Side-chain changes in a minibinder against an Eikenella HEAT repeat protein

The target is a HEAT repeat protein from Eikenella, or possibly one domain of it. The site lies across several of its helices and their connecting loops, and mixes charged, aliphatic and aromatic side chains.

Target sequence: MNNNELIEQIKNPQTPLRDKIPMILDLAEQRNREIYPLILAALNSAEYAKVRGTLIYALANYPAKPLFEKAIGWLIDGNFEMAHEAAGILDKIEKIEGVRAEKAYAALTAALNNPANETWRVELLGEVLGMFE

Starting binder: GDGKLSDEDLKWIAEELKKMMDELAKSNLDERLLRELQRLYKIVKQRVVDNEDDDDDDDDDDDDEELLYRIFRLLYKVYKLIKESERR

In silico complex, binder last:
């Protein structure tokens, strides 16, 4: 099945989710340009609600810097799997420009002080903040 | 079987992931791959915990099959890396 056929299967509402996920991962490993915005849209859809961590994993095949602010958001507000995959994207970024880094540091520091955080999130936020030092 | 990973299957997978983490850490072959493996291990362990403690959203076959697909791809990558390092 060629990439255009894979894209059409992914867009088809009749295609079961279990079949779509391998297709998405295969296209993302190729850095396919057409699937990238579809993955971003899927992260906000009810259809993919239980596999959002895997969608973020797929995005990790693409350049990490354009995903920086999204990954910070997923780390702070995402479920366990989303937050851990987002940390993986952030781990690949060696340098970020000063203004973006300052905003992220402030957001992460504020998030770390949230008393509602579960232990795993506090630990993960601390690890990511360590990357800024 | 019933289209989802059993608790025994998930525990077995977690053990295999741990073995691969230990081997990769000893060899110091690929730090990024080790971190990827560690994240997947944490995710698998959390799913075992969720299945044992929570019965309201752990019945979805699609979640388990998607995770299984990711696990096999990663284990194969680690296996190939270790085998290539042994041939020298």
């Amino acid at each position: 099945m060629n990439n255009n056929e894979l894209i059409e299967q992914i867009k088809n509402p009749q295609t079961p989710l279990r079949d779509k996920i391998p297709m998405i991962l295969d296209l993302a490993e190729q850095r396919n340009r057409e699937i990238y915005p579809l993955i971003l849209a899927a992260l906000n859809s009810a259809e993919y609600a239980k596999v959002r961590g895997t969608l973020i994993y797929a995005l990790a095949n693409y350049p990490a810097k354009p995903l920086f602010e999204k990954a910070i958001g997923w780390l702070i507000d995402g479920n366990f799997e989303m937050a851990h995959e987002a940390a993986g994207i952030l781990d690949k970024i060696e340098k970020i420009e000063g203004v973006r880094a300052e905003k992220a540091y402030a957001a992460l520091t504020a998030a770390l002080n949230n008393p509602a955080n579960e232990t795993w999130r506090v630990e993960l936020l601390g690890e990511v903040l360590g990357m800024f030092e | 079987g019933d289209g989802k990973l059993s608790d025994e299957d998930l525990k077995w997978i977690a053990e295999e992931l741990k073995k691969m983490m230990d081997e990769l850490a000893k060899s110091n072959l690929d730090e990024r791959l080790l971190r990827e493996l560690q994240r997947l291990y944490k995710i698998v362990k959390q799913r075992v915990v969720d299945n044992e403690d929570d019965d309201d959203d752990d019945d979805d076959d699609d979640d388990d099959e998607e995770l299984l697909y990711r696990i096999f791809r990663l284990l194969y990558k680690v296996y190939k890396l270790i085998k290539e390092s042994e041939r020298r």

The 88-residue binder faces the site with helix 2, helix 3 and the acidic loop between them. Each step is compared with the parent, the best design up to that point, and all changes are in the binder. Both the structures and the effects on binding are computed, not measured.

Step 1. The R35P, Y69M, R70L variant is predicted to reduce affinity greatly. In the parent, R35 on helix 2 forms a salt bridge with target D91. On helix 3, Y69 rests against target P22 and L25, while R70 contacts target T54 and Y57 and pairs with E85. The variant has no reliable pose. Lost charge pairs and a proline within a helix are plausible causes, but cannot be separated.

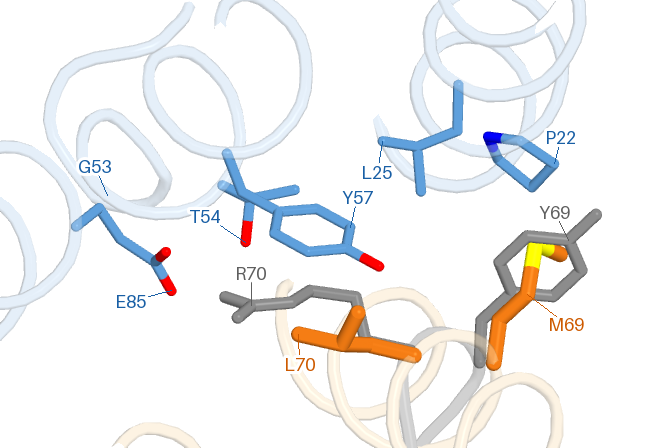
R70L and Y69M, overlaid on the parent's pose near target P22, L25, T54, Y57 and E85, with old side chains gray, new ones orange and target residues blue. These views use one predicted model apiece and draw its polar contacts as dashes; a bond that most other predictions lack is treated as absent in the text.

Step 2. Together, Q46H and E66P are expected to strengthen the complex. H46 on helix 2 keeps the contact with target F80. P66, early in helix 3, still lies against target V51 and T54, but gives up the contact with I21 and the hydrogen bond to T54. It also removes a negative charge near target E81, which may outweigh those losses. Binder D60 and D62 gain contacts with target N79 and K50, respectively. Both changes carry forward.

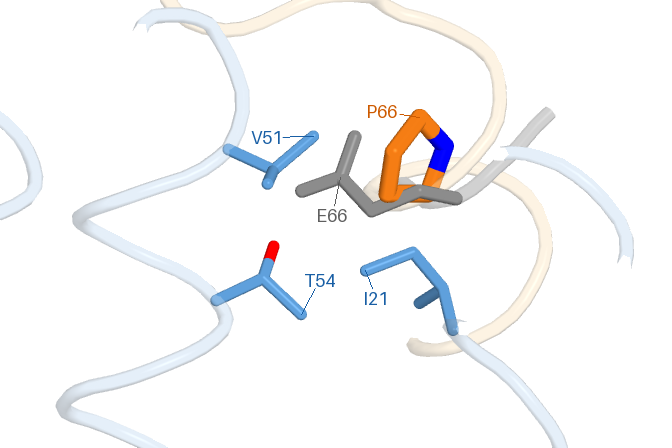
E66P with target I21, V51 and T54.

Step 3. For E65L, L67I and R70F, predicted binding is sharply down. These helix 3 changes remove E65's contact with target R18 and L67's marginal one with E81. F70 still meets target Y57, but leaves T54 and cannot pair with E85. The binder shifts on the site, suggesting that hydrophobic contact does not replace these polar interactions.

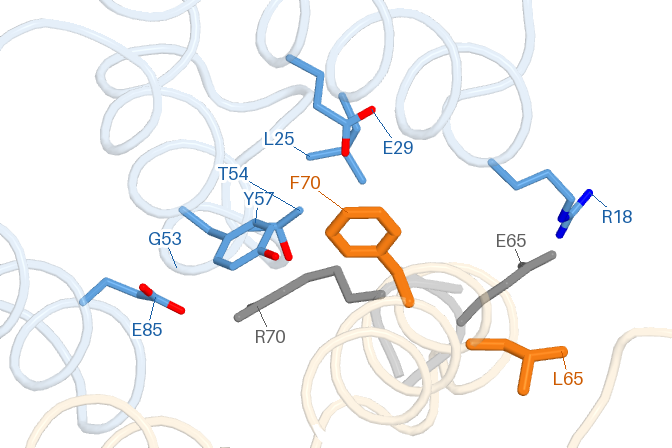
R70F and E65L with target R18, T54, Y57 and E85.

Step 4. R73A is an affinity-reducing change in the model. R73 on helix 3 forms salt bridges with target D26 and E29, whereas alanine makes no lasting contact. Binder E36 also loses its hydrogen bond to target Y57. This isolated change suggests that the acidic patch needs a long, positive partner.

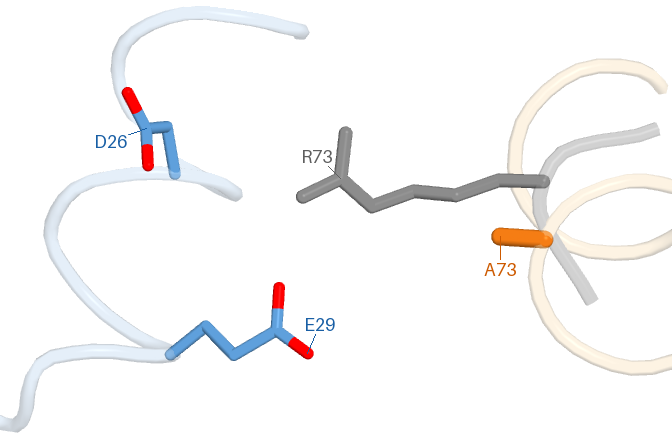
R73A with target D26 and E29.

Step 5. E36D, K42Y and H46F are expected to weaken the complex severely. All lie on helix 2, where the parent's E36 hydrogen-bonds to target Y57, and K42 and H46 touch target F80. The variant cannot be placed with confidence. The shorter acid may fall short, or the new rings may crowd F80.

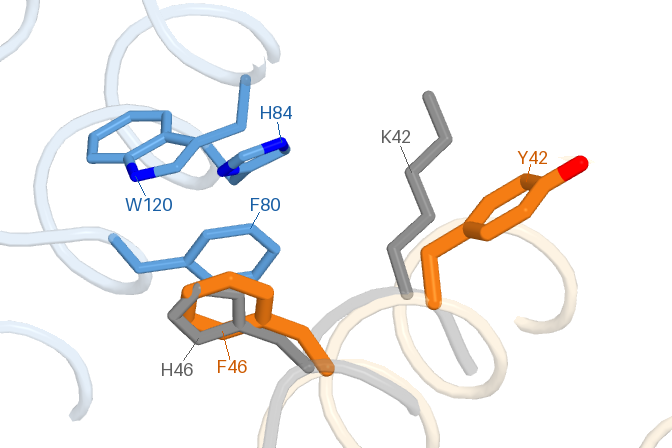
K42Y and H46F with target F80, H84 and W120.

Step 6. With R47A, D59T and R70H, the prediction is weaker binding. A47 on helix 2 loses the salt bridge to target E81, and T59 in the loop loses a backbone hydrogen bond to target K50. H70 stays against target Y57 but leaves T54, and its salt bridge with E85 becomes a hydrogen bond. Removing positive charge opposite these glutamates probably contributes, despite new salt bridges from binder R32 and R39 to target E94 and D91.

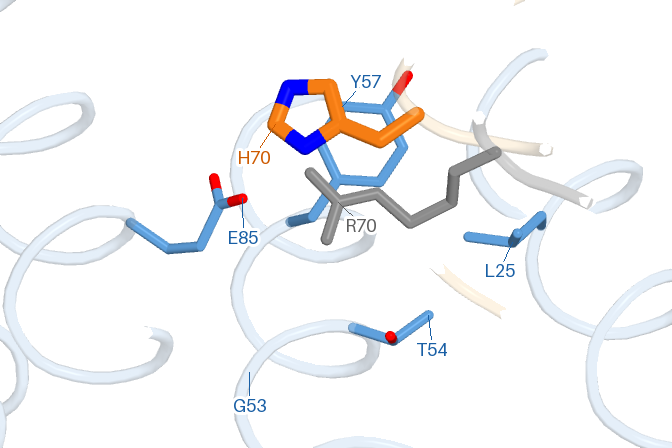
R70H with target T54, Y57 and E85.

Step 7. The D9E, P66D variant has much lower predicted affinity. Position 9, on helix 1, makes no steady contact in either form. D66 keeps the contacts with target V51 and T54 and restores a hydrogen bond to T54, while binder E65 leaves target R18. The contacts hardly explain so large a drop, although both acids seen at position 66 occur in designs that fare worse than their proline counterparts.

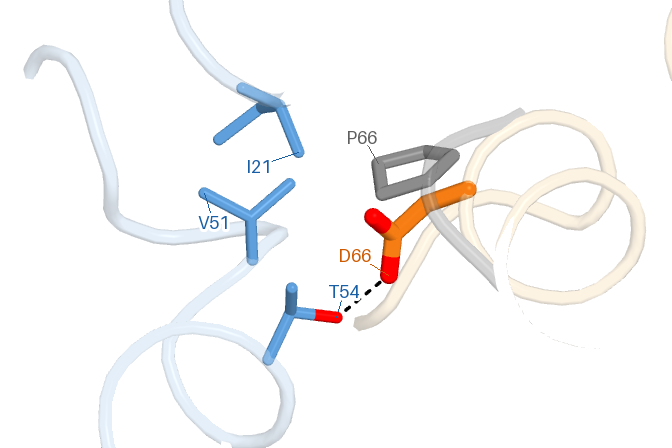
P66D with target I21, V51 and T54.

Step 8. R35Y alone is expected to weaken the complex greatly. It replaces the helix 2 arginine that pairs with target D91, and no dependable pose emerges. Tyrosine is bulky and uncharged, so the result suggests that this salt bridge helps hold the binder in place.

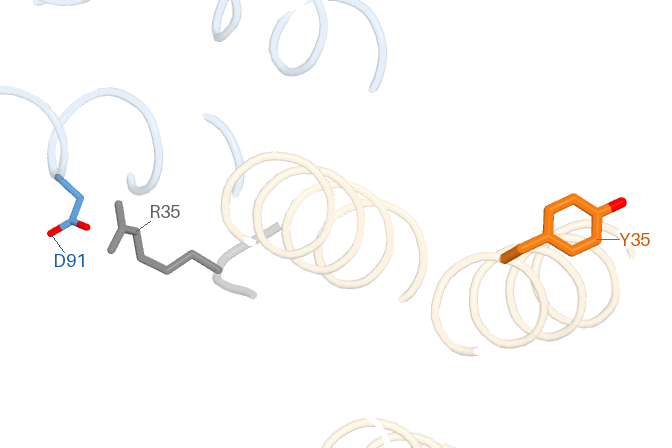
R35Y, overlaid on the parent's pose, with target D91.

Step 9. For L40Q, predicted binding is up. L40 on helix 2 has no stable target contact, whereas Q40 lies against target Y57 and hydrogen-bonds to E85. Its amide seems to suit a spot bordered by a ring and a carboxylate. Binder I43 gains target H84, and R70 regains a hydrogen bond to target T54, although D60 and K77 lose contacts. L40Q carries forward.

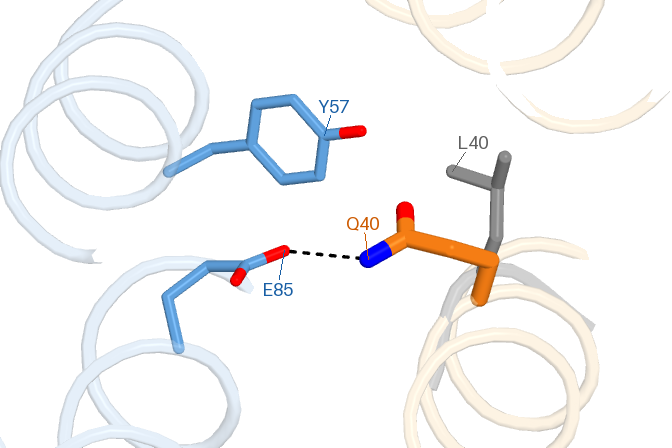
L40Q with target Y57 and E85.

Step 10. The R32L, D53A, D62E variant is predicted to enhance affinity. On helix 2, L32 only grazes target D91 and K92, where arginine rested against the like-charged K92. Loop position 53 contacts the target in neither form. D62, also in the loop, hydrogen-bonds to the backbone of target R52, G53 and T54. The longer E62 keeps the G53 bond, adds one to N79 and lies along K50, V51 and R52, still near the negative E81. Its reach may help, but no change is isolated. All three carry forward.

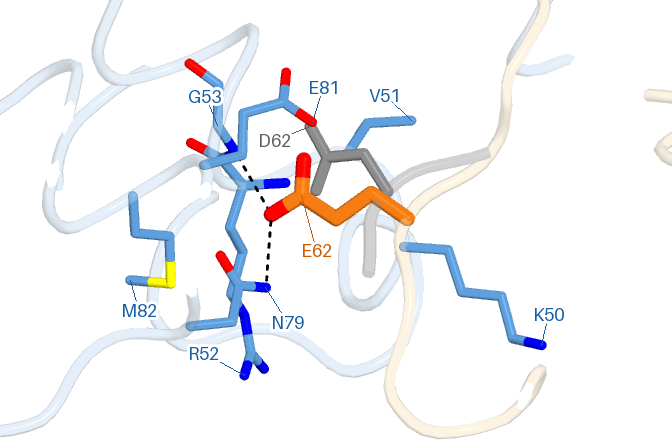
D62E with target K50, V51, R52, G53, N79 and E81.

Step 11. K42R is expected to leave the strength of the complex about unchanged. K42 on helix 2 only brushes target F80, H84 and E127, while R42 forms a salt bridge with E127. An exposed charge pair may gain little over contact with water. The parent is kept.

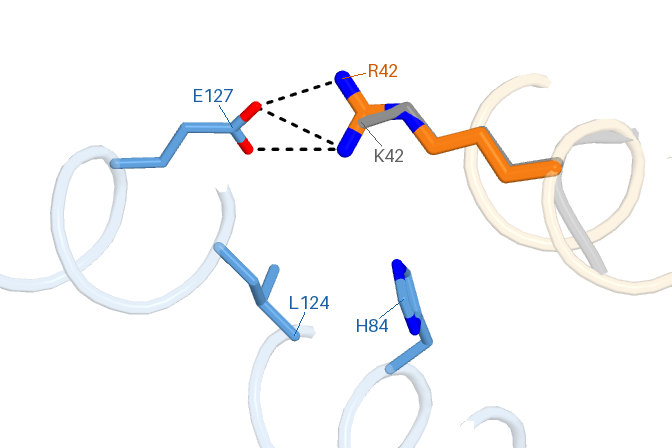
K42R with target H84, L124 and E127.

Step 12. For G1S, predicted binding is flat. Neither residue at the binder's N-terminus engages the target, and a new contact between binder K42 and target F80 brings no clear benefit. G1 is retained.

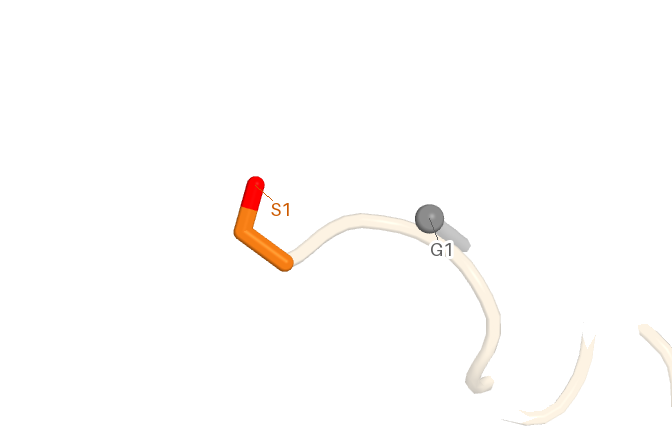
G1S, with the parent overlaid on the variant's pose and no target residue close enough to draw.

Step 13. L32H, Q40F and R47N together reduce predicted affinity. Along helix 2, H32 makes no steady contact, F40 loses glutamine's contacts with target Y57 and E85, and N47 only skims target E81 in place of a salt bridge. As in step 9, a hydrophobic residue at position 40 fails to engage the site, though the lost charge pair may matter too.

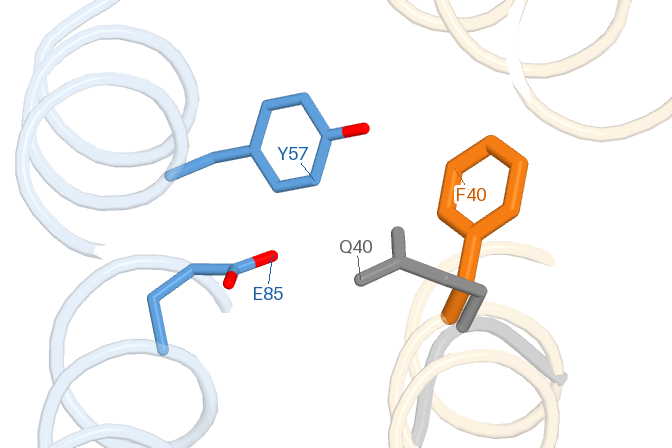
Q40F with target Y57 and E85.

Step 14. E65F with L74V is expected to weaken the complex. On helix 3, F65 lies against target R18 and I21, and V74 against Y57, where the old residues made only glancing contact. Binder Q40, however, loses its contact with target Y57. That rearrangement may offset the added packing, but the cause is unclear.

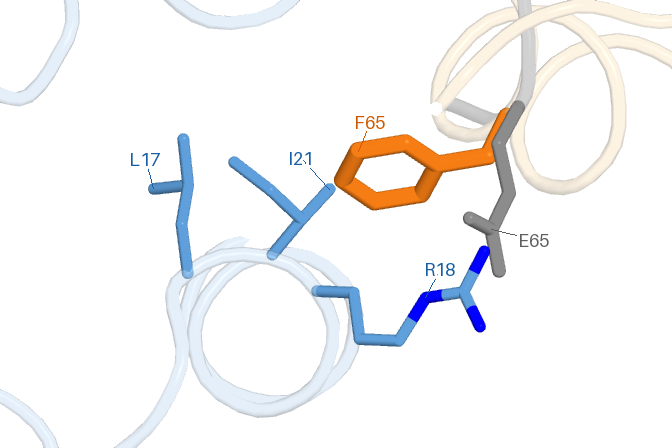
E65F with target L17, R18 and I21.

Step 15. With G3L, Y41R and Y69L, predicted binding is far down. Positions 3 and 41, on helices 1 and 2, have no steady target contact before or after. L69 loses tyrosine's packing against target P22 and L25, the pose moves, and binder R39, Q40 and I43 each lose contact with part of the site. The ring may be needed to fill this patch, though the other changes could disturb the binder's fold.

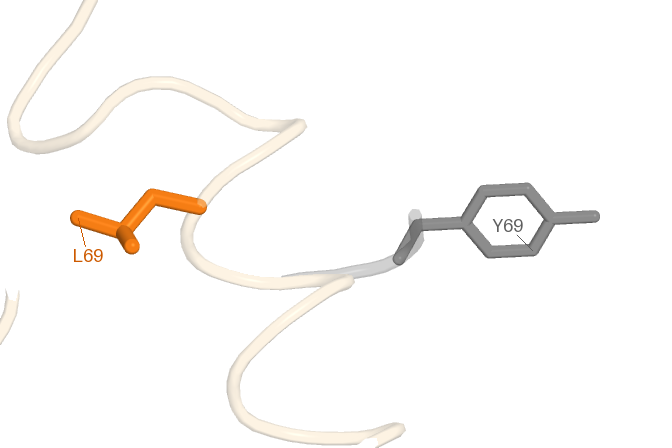
Y69L, with the parent overlaid on the variant's pose and no target residue close enough to draw.

Step 16. The D2L, D59G variant is affinity-neutral in the model. Position 2, near the N-terminus, stays off the target, and G59 in the loop gains only a faint contact with target N79. Neither aspartate holds the target in this parent, which probably explains the tolerance. Neither change is adopted.

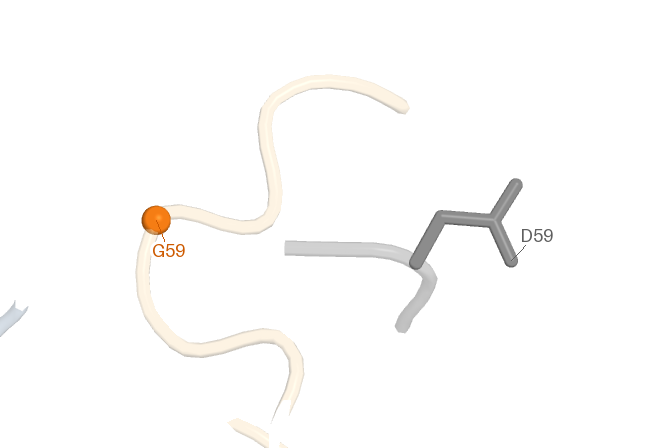
D59G, with the parent overlaid on the variant's pose and no target residue close enough to draw.

Step 17. H46I, E62W and D63W are expected to weaken the complex substantially. I46 still touches target F80. In the loop, W62 trades glutamate's contacts, including its hydrogen bonds to target G53 and N79, for packing on F80. W63 spreads across target L17, R18, K50 and V51 but loses the backbone hydrogen bond to K50. Added bulk appears a poor substitute for these polar links.

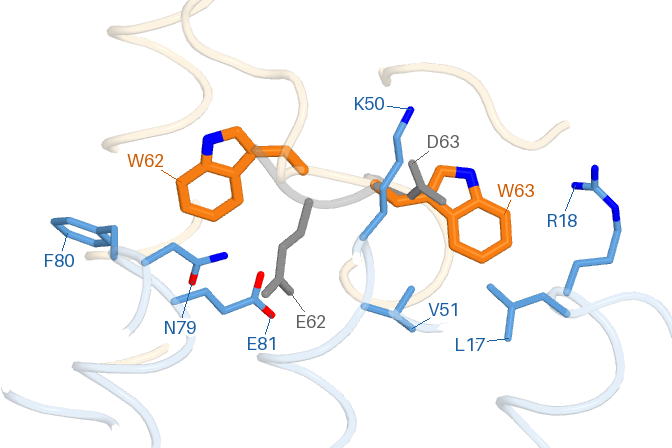
E62W and D63W with target L17, R18, K50, V51, N79 and F80.

The best design is the one from step 10, which carries R32L, L40Q, Q46H, D53A, D62E and E66P. Its modelled interface is confident, and it is predicted to bind far better than the starting binder.

Final binder: GDGKLSDEDLKWIAEELKKMMDELAKSNLDELLLRELQRQYKIVKHRVVDNEADDDDDDDDEDDEPLLYRIFRLLYKVYKLIKESERR

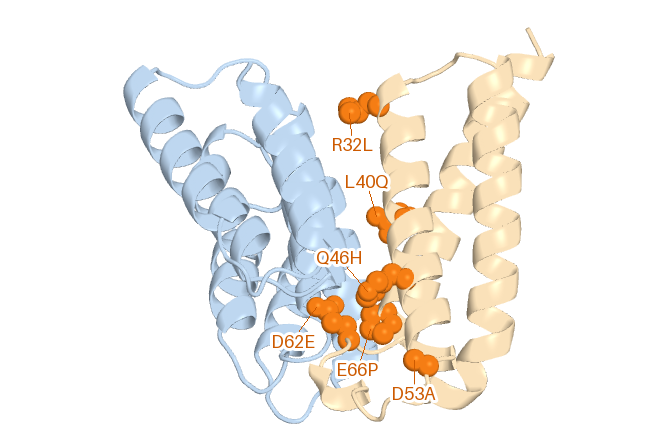
The whole final complex, with the target pale blue, the binder pale orange and side chains that differ from the start as orange spheres.

The predictions favor a binder that meets this target's acidic residues with arginines. Single changes support R35 opposite target D91 and R73 opposite target D26 and E29. Combined changes point the same way for R47 at target E81, and for R70, which pairs with target E81 and E85 and contacts T54 and Y57. Position 40 favors glutamine, which can both rest on target Y57 and hydrogen-bond to E85.

Packing comes from binder R39, I43 and H46 along the target helix bearing F80, H84 and G88, from a compact, uncharged P66 at target V51 and T54, and from the Y69 ring at target P22 and L25. In the loop, the predictions favor keeping E62 and D63, with their hydrogen bonds to target G53, N79 and K50. They argue against removing the paired arginines, returning an acid to position 66, or trading polar contacts for large hydrophobic side chains, although much of this evidence comes from grouped changes. The changes tried at positions 1 and 2, and an extra salt bridge from position 42, offer no clear predicted gain.